The surface this binder covers is a helix lying beside an exposed strand edge on cyclic pyranopterin monophosphate synthase 2 from Mycobacterium tuberculosis. The helix offers hydrophobic side chains interspersed with charges, and the strand offers backbone hydrogen bonds.

Target sequence: MARASGASDYRSGELSHQDERGAAHMVDITEKATTKRTAVAAGILRTSAQVVALISTGGLPKGDALATARVAGIMAAKRTSDLIPLCHQLALTGVDVDFTVGQLDIEITATVRSTDRTGVEMEALTAVSVAALTLYDMIKAVDPGALIDDIRVLHKEGGRRGTWTRR

Starting minibinder, 76 residues: MKIIYFKSDKFKEIAENAKEIAKELIKEHGLEFGDNEDKIKVFIFEGDNEELEITAWKDENGEIEVSVSKVKYKKQ

This is the structural model for those sequences.
Amino acid sequence: MARASGASDYRSGELSHQDERGAAHMVDITEKATTKRTAVAAGILRTSAQVVALISTGGLPKGDALATARVAGIMAAKRTSDLIPLCHQLALTGVDVDFTVGQLDIEITATVRSTDRTGVEMEALTAVSVAALTLYDMIKAVDPGALIDDIRVLHKEGGRRGTWTRR
Amino acid sequence: MKIIYFKSDKFKEIAENAKEIAKELIKEHGLEFGDNEDKIKVFIFEGDNEELEITAWKDENGEIEVSVSKVKYKKQ
Repeated sequence: MARASGASDYRSGELSHQDERGAAHMVDITEKATTKRTAVAAGILRTSAQVVALISTGGLPKGDALATARVAGIMAAKRTSDLIPLCHQLALTGVDVDFTVGQLDIEITATVRSTDRTGVEMEALTAVSVAALTLYDMIKAVDPGALIDDIRVLHKEGGRRGTWTRR
Repeated sequence: MKIIYFKSDKFKEIAENAKEIAKELIKEHGLEFGDNEDKIKVFIFEGDNEELEITAWKDENGEIEVSVSKVKYKKQ
């Protein structure tokens, strides 16, 4: 075993050596003299303490709800032009989906980046929306009354009008 | 979709080296990219009140791409 001890518990805090930054810093696209675009969107799954406990403990029967929702959101952002008829296809340079698990809710935040001539707020909104739908699907047997709420753009930057941030 | 879980609190170092870590873990676990749910590999690093997740896939050129996300669990 060179970097990860195969039999040892890699999960106990082993660190990998830095080779390059993660996907959010894939290639340095700003050095190609193009406009960097970033958008952040958020949404909320409002649910029950029982659902939150199951998500927090990994107790859902068919796997990790947050990981599944995150993947769904990332893939959906890349396919926004397939879902939203008037959106053009964009080459995204990063899609991150973060979660904050509260007592009765899960906040979903998507950050999308590109180097292009239009903003990426629709891609961020699509990521949040599909992640929320996926969460609902994973937990609906426990809480069919869960609510997808408050889907909105939080932040846009990189366009001709500069930065816009929700109050 | 293949999900592999780890315990760790070295989130900064993992995030800063996410692509290299993903490549190493893919090789170590013999993971193959296929169709549908096999297009994505997920590595979850569990800390005390938060998790760091690395999602990995192949782009159109066959290169490994990653996304890094955090899960935070609010305290009272």

The binder's fourth strand runs along target Asp96 to Val101, while its third strand faces target Arg70, Ile74 and Lys78 on the helix. Every structure here is predicted, and every verdict on binding is computed from those models rather than measured. Each round makes replacements in the running best, initially the starting design, and is compared with it.

## Round 1: Position 68

Does V68R compromise binding? Prediction: no, binding is intact, and the running best stays.

Binder Val68, on the fourth strand, hydrogen-bonds to target Asp96 through its backbone, and arginine keeps that bond. The new charge sits near target Arg113 and the binder shifts, with no evident net cost.

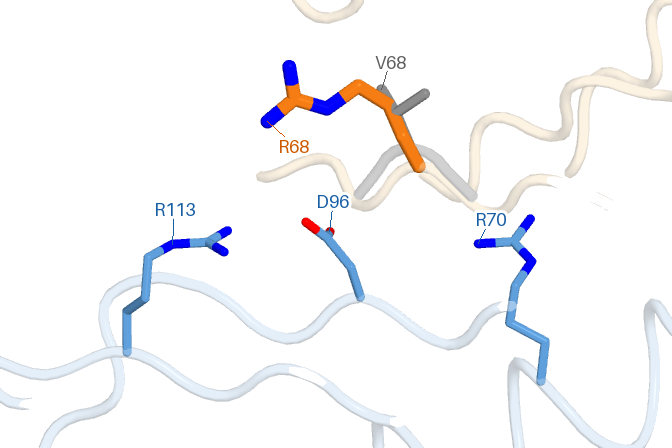
V68R with target Arg70, Asp96 and Arg113, showing the old side chain in gray, the new in orange and target residues in blue. Throughout, dashed lines are the polar contacts of just the one model drawn; only those that persist from model to model count as bonds in the text.

## Round 2: Three aromatics

Weaker or stronger: the binder with E53W/S69Y/K74F? Prediction: far weaker, so it is dropped.

Beforehand, binder Glu53 forms a salt bridge with target Arg70, binder Ser69 hydrogen-bonds to the same arginine, and binder Lys74 rests against target Thr100 and Gly102. The variant cannot be placed reliably. Exchanging the arginine's polar partners for bulky rings is a plausible cause.

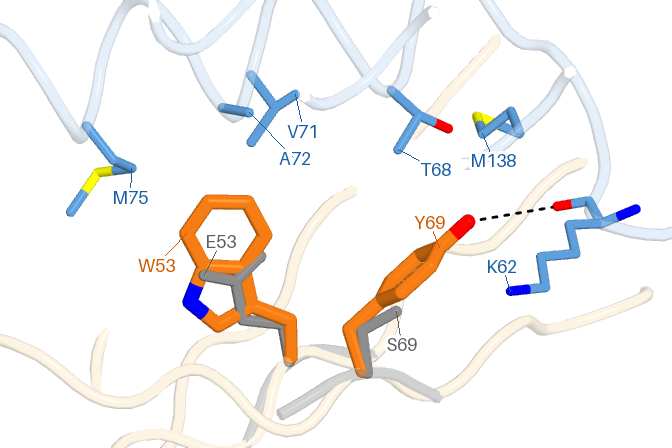
S69Y/E53W with target Lys62, Thr68, Val71, Ala72, Met75 and Met138, the old binder overlaid on the new pose.

## Round 3: Positions 6 and 19

Is binding diminished in the F6L/K19E variant? Prediction: no, it is enhanced, and this becomes the running best.

Binder Phe6, on the first strand, only grazes target Arg11, and leucine makes no lasting contact. Position 19, on the binder's helix, has none before or after. The binder shifts, but these contacts do not explain the gain.

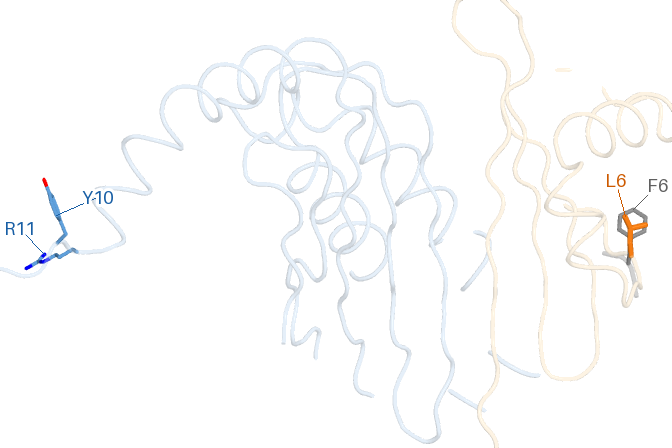
F6L with target Tyr10 and Arg11.

## Round 4: Positions 65 and 72

Would you keep E65Q/K72Y or drop it? Prediction: drop it; binding suffers slightly.

Binder position 72 keeps its backbone bonds to target Phe99 and Val101. However, glutamine gives up binder Glu65's salt bridge to target Lys78, and binder Trp57 loses contact with target Met75 and Lys78. A looser hold on the helix may be responsible.

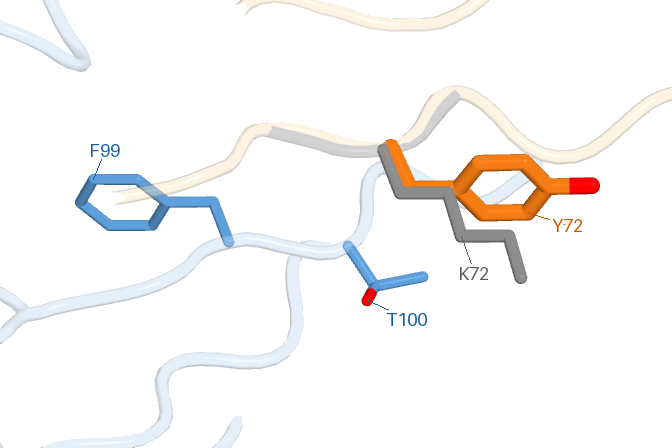
K72Y with target Phe99 and Thr100.

## Round 5: The amino terminus

Is M1L worth synthesizing for tighter binding? Prediction: probably not; binding looks unchanged.

Leucine covers target Thr68 and Val71 just as methionine does, a similar job for a similarly hydrophobic side chain. The binder keeps Met1.

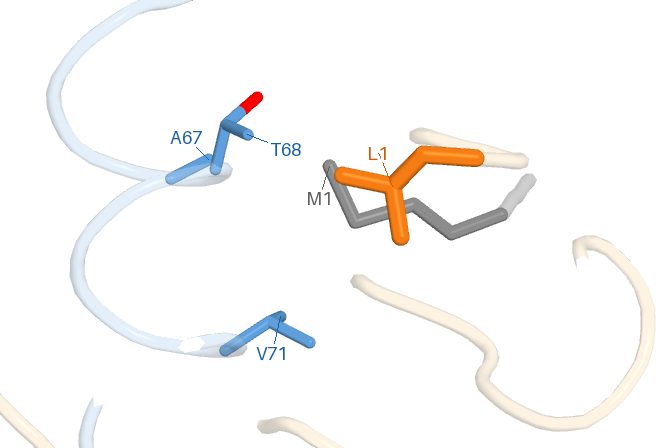
M1L with target Ala67, Thr68 and Val71.

## Round 6: Three changes in charge

Which word fits binding with E53V/Y73K/K74E: stronger or weaker? Prediction: much weaker, and the running best stands.

Valine cannot reproduce binder Glu53's salt bridge to target Arg70. The binder also gives up the Tyr73 ring, which lies against target Ser56 and Val101, and reverses a charge beside target Thr100. No dependable pose emerges, and the three effects cannot be separated.

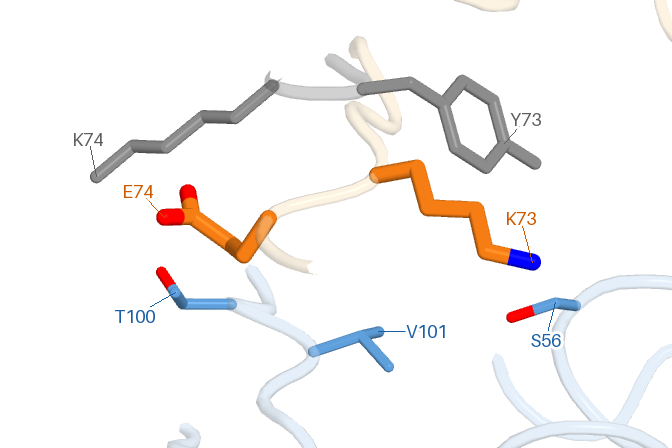
K74E/Y73K with target Ser56, Thr100 and Val101, the old binder overlaid on the new pose.

## Round 7: Two arginines and a glycine

Does Y5R/S69G/K70R compromise binding? Prediction: it doesn't; it strengthens it greatly, and all three replacements carry forward.

Binder Tyr5's hydrogen bond to target Asp64 becomes a salt bridge from Arg5. Binder Ser69 touches target Arg70 and bonds to the backbone of target Val97, whereas glycine only brushes them. Binder Arg70 keeps the backbone bonds to target Asp98 and Phe99 and adds one to the target's own Arg70. Glycine may make room for that target arginine, though no replacement can be credited alone.

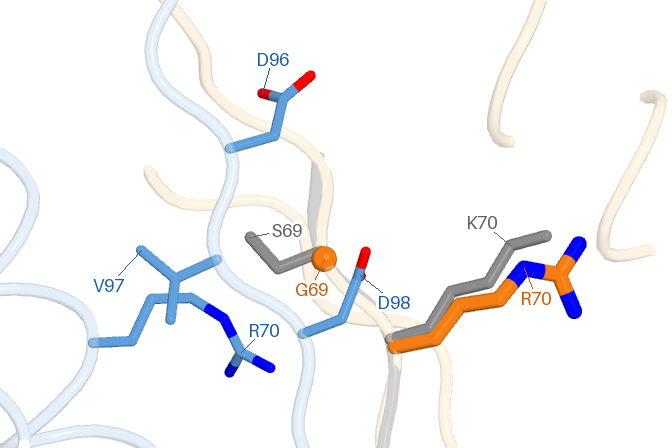
K70R/S69G with target Arg70, Asp96, Val97 and Asp98.

## Round 8: Positions 67 and 70

Weaker or stronger: the binder with S67Y/R70N? Prediction: neither, so the running best stays.

Binder Ser67 hydrogen-bonds to target Val95 and Asp96; tyrosine instead leans on target Ile74 and bonds to target Lys78, perhaps an even trade. Binder Asn70 preserves the backbone bonds, suggesting that they do not require arginine.

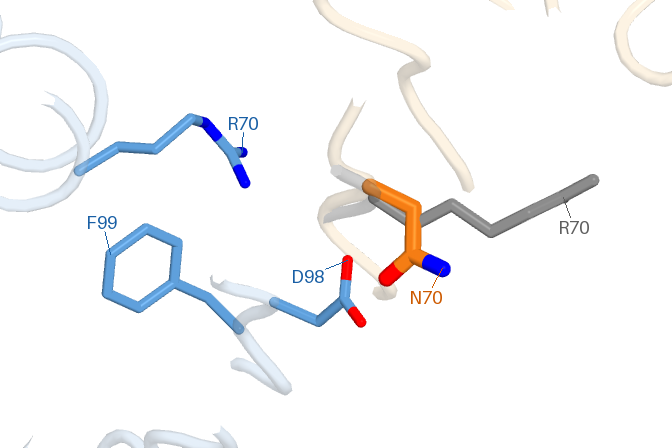
R70N with target Arg70, Asp98 and Phe99.

## Round 9: Position 40

Is binding diminished in the I40V variant? Prediction: no, it is undiminished, though no better.

On the binder's second strand, valine still reaches target Val71 despite having one carbon fewer. The binder retains Ile40.

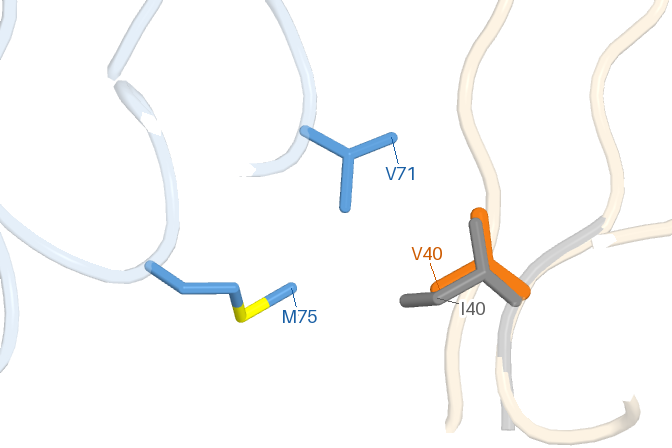
I40V with target Val71 and Met75.

## Round 10: Isoleucine at position 1

Would you keep M1I or drop it? Prediction: either way; binding doesn't shift.

Isoleucine loses methionine's contact with target Ala67 but still covers target Thr68 and Val71, which appears sufficient. Binder Met1 stays.

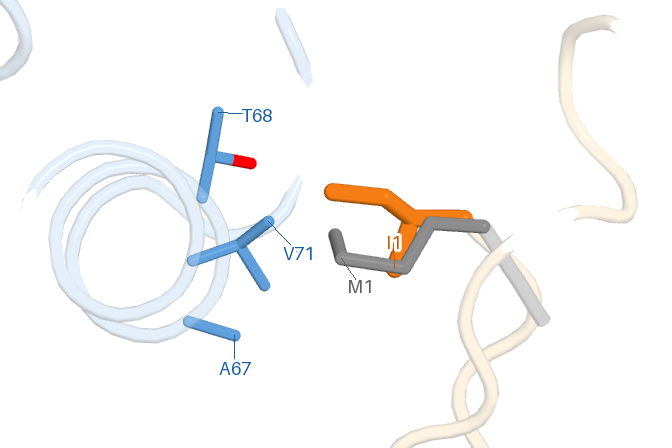
M1I with target Ala67, Thr68 and Val71.

## Round 11: Positions 1, 53 and 69

Is M1L/E53M/G69Q worth synthesizing for tighter binding? Prediction: no, it probably binds far worse, and it is set aside.

The variant has no trustworthy placement. Since M1L alone is tolerated, suspicion falls on the other two: methionine removes the charge paired with target Arg70, and glutamine adds bulk beside that arginine.

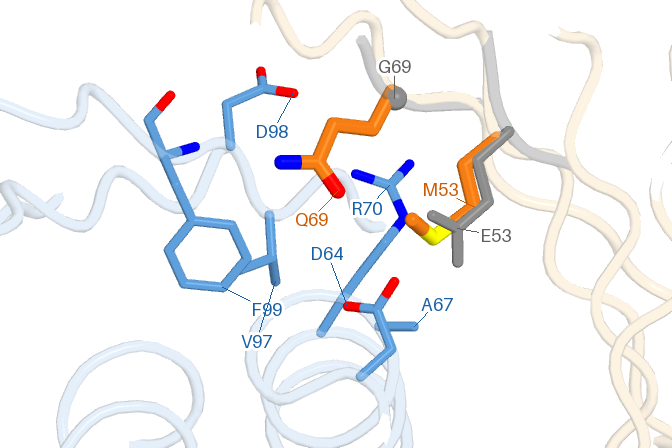
G69Q/E53M with target Asp64, Ala67, Arg70, Val97, Asp98 and Phe99, the old binder overlaid on the new pose.

## Round 12: Positions 53 and 68

Which word fits binding with E53K/V68H: stronger or weaker? Prediction: weaker, so neither is kept.

Binder Lys53 pairs with target Asp64 instead of target Arg70, while binder Arg5 loses its bridge to that aspartate. Binder His68 also lacks the backbone bond to target Asp96. One new salt bridge apparently cannot repay these losses.

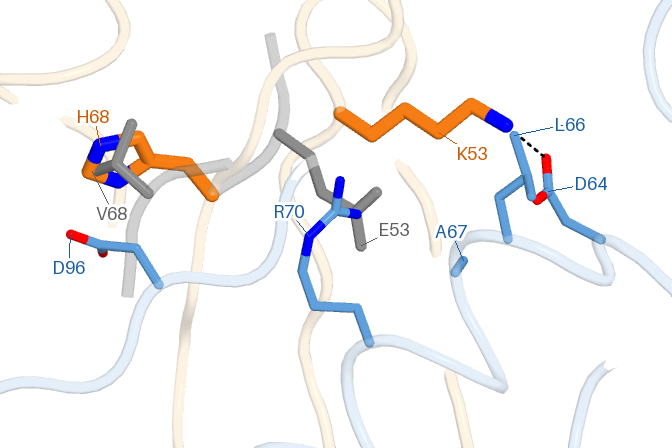
E53K/V68H with target Asp64, Leu66, Ala67, Arg70 and Asp96.

## Round 13: Positions 40 and 55

Does I40V/T55I compromise binding? Prediction: yes, and the running best is unchanged.

Binder Val40 still meets target Val71, but position 55 moves from target Ile74 to target Arg70 and Val71, and binder Arg5 loses its salt bridge. Because I40V alone is neutral, the larger Ile55 is the likelier cause.

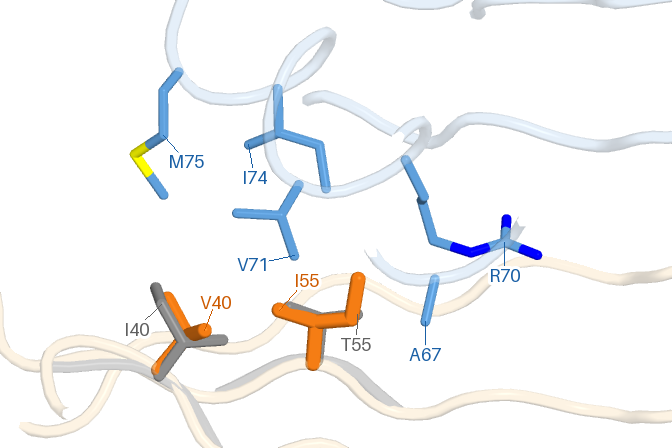
T55I/I40V with target Ala67, Arg70, Val71, Ile74 and Met75.

## Round 14: Position 75

Weaker or stronger: the binder with K75L? Prediction: neither, and binder Lys75 stays.

Neither side chain engages the target consistently from this loop. New contacts elsewhere, with target Ala7 and Ser8, bring no evident benefit.

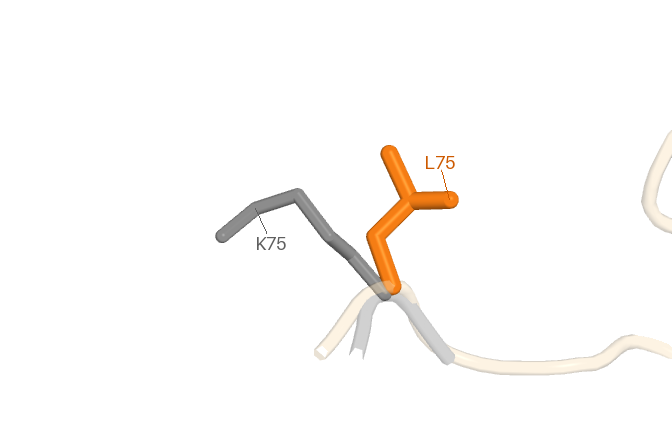
K75L, the old binder overlaid on the new pose, with no target residue near enough to draw.

## Round 15: Asparagine at position 68

Is binding diminished in the V68N variant? Prediction: yes, severely, so binder Val68 stays.

The backbone bond to target Asp96 disappears, as does binder Arg5's salt bridge. Asparagine favors strands less than valine or the tolerated arginine, so it may unsettle the strand pairing.

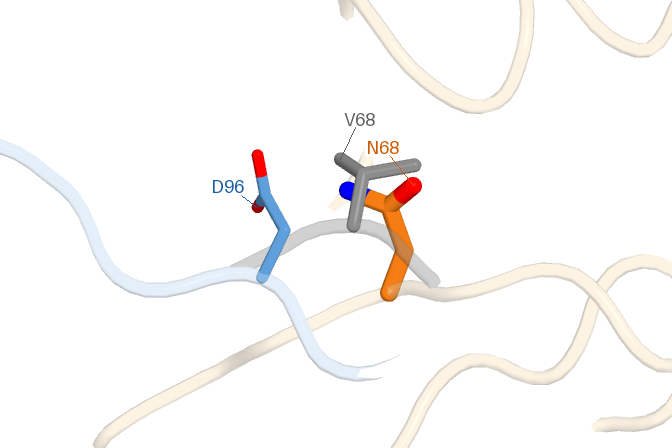
V68N with target Asp96.

## Round 16: Positions 57, 70 and 74

Would you keep W57I/R70K/K74W or drop it? Prediction: drop it; binding suffers.

Binder Trp57 spans target Ile74, Met75 and Lys78, whereas isoleucine scarcely reaches the first. Binder positions 70 and 74 keep their backbone bonds, though Trp74 loses contact with target Gly102. Reduced coverage of the helix is a reasonable explanation.

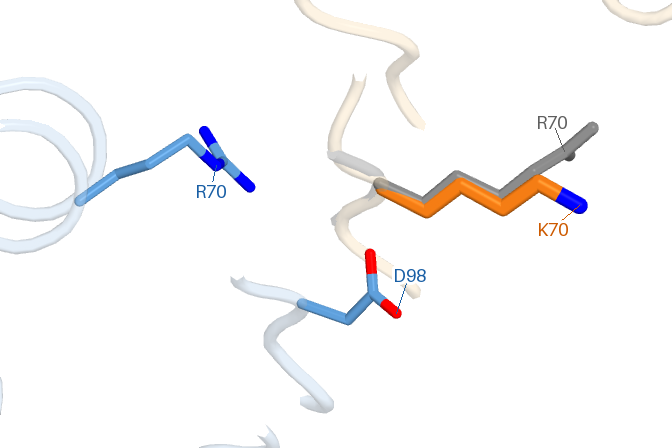
R70K with target Arg70 and Asp98.

## Round 17: Positions 57, 67 and 73

Is W57Y/S67L/Y73K worth synthesizing for tighter binding? Prediction: no, it probably binds much worse, and it is discarded.

Binder Tyr57 leaves tryptophan's patch for target Val71. Binder Leu67 exchanges serine's hydrogen bonds for contact with target Val71 and Ile74, and binder Lys73 hardly reaches target Val101. Together, these changes suggest a binder slipping away from the strand edge.

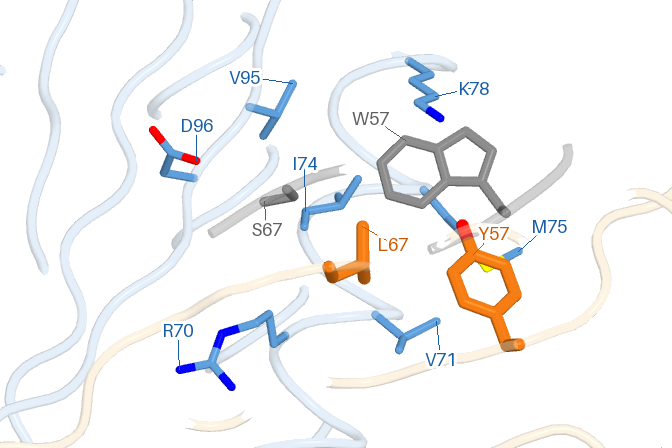
S67L/W57Y with target Arg70, Val71, Ile74, Met75, Lys78, Val95 and Asp96.

## Round 18: Position 71

Which word fits binding with V71T: stronger or weaker? Prediction: slightly stronger, making this the running best.

On the binder's fourth strand, threonine keeps valine's branched shape and its contacts with target Leu66 and Phe99. It also brings a hydroxyl, and a new hydrogen bond to target Arg70 probably supplies the small gain.

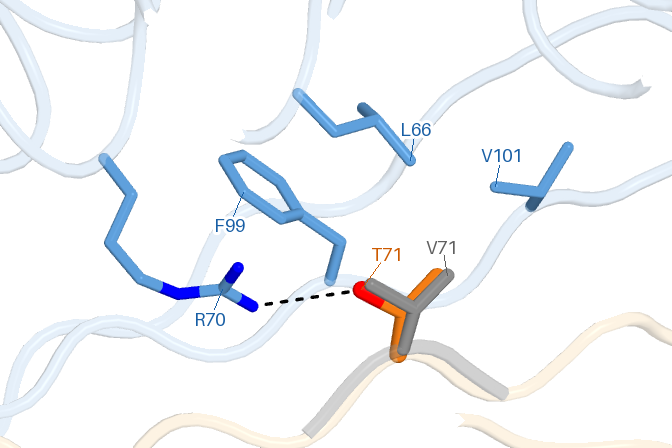
V71T with target Leu66, Arg70, Phe99 and Val101.

## What the target wants

The overall best carries Y5R/F6L/K19E/S69G/K70R/V71T. Its interface is confidently modelled, and its predicted binding is far better than the starting design's.

Final sequence: MKIIRLKSDKFKEIAENAEEIAKELIKEHGLEFGDNEDKIKVFIFEGDNEELEITAWKDENGEIEVSVGRTKYKKQ

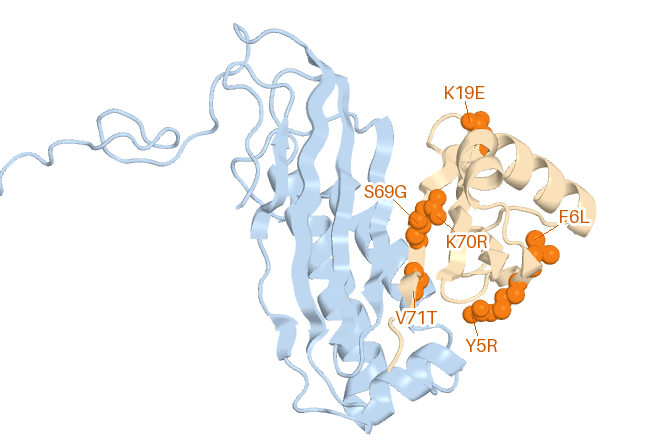
The final complex, with the target pale blue, the binder pale orange and side chains that differ from the start as orange spheres.

The predictions favor a binder strand bonded through its backbone along target Asp96 to Val101, with a strand-compatible residue such as valine at binder position 68. Around target Arg70, they favor an acid at binder position 53, threonine at 71 and very little bulk at 69. Binder Arg5 and Glu65 supply flanking charges that complement target Asp64 and Lys78.

For packing, the models favor a broad tryptophan at binder position 57, a compact threonine at 55 and tyrosine at 73, while positions 1 and 40 accept similar hydrophobic residues. They argue against asparagine at 68, losing the acid at 53, large side chains at 69, shrinking 57 and lysine at 73. Apart from the results at binder positions 1, 40, 68 and 71, these preferences are inferred from replacements made in combination.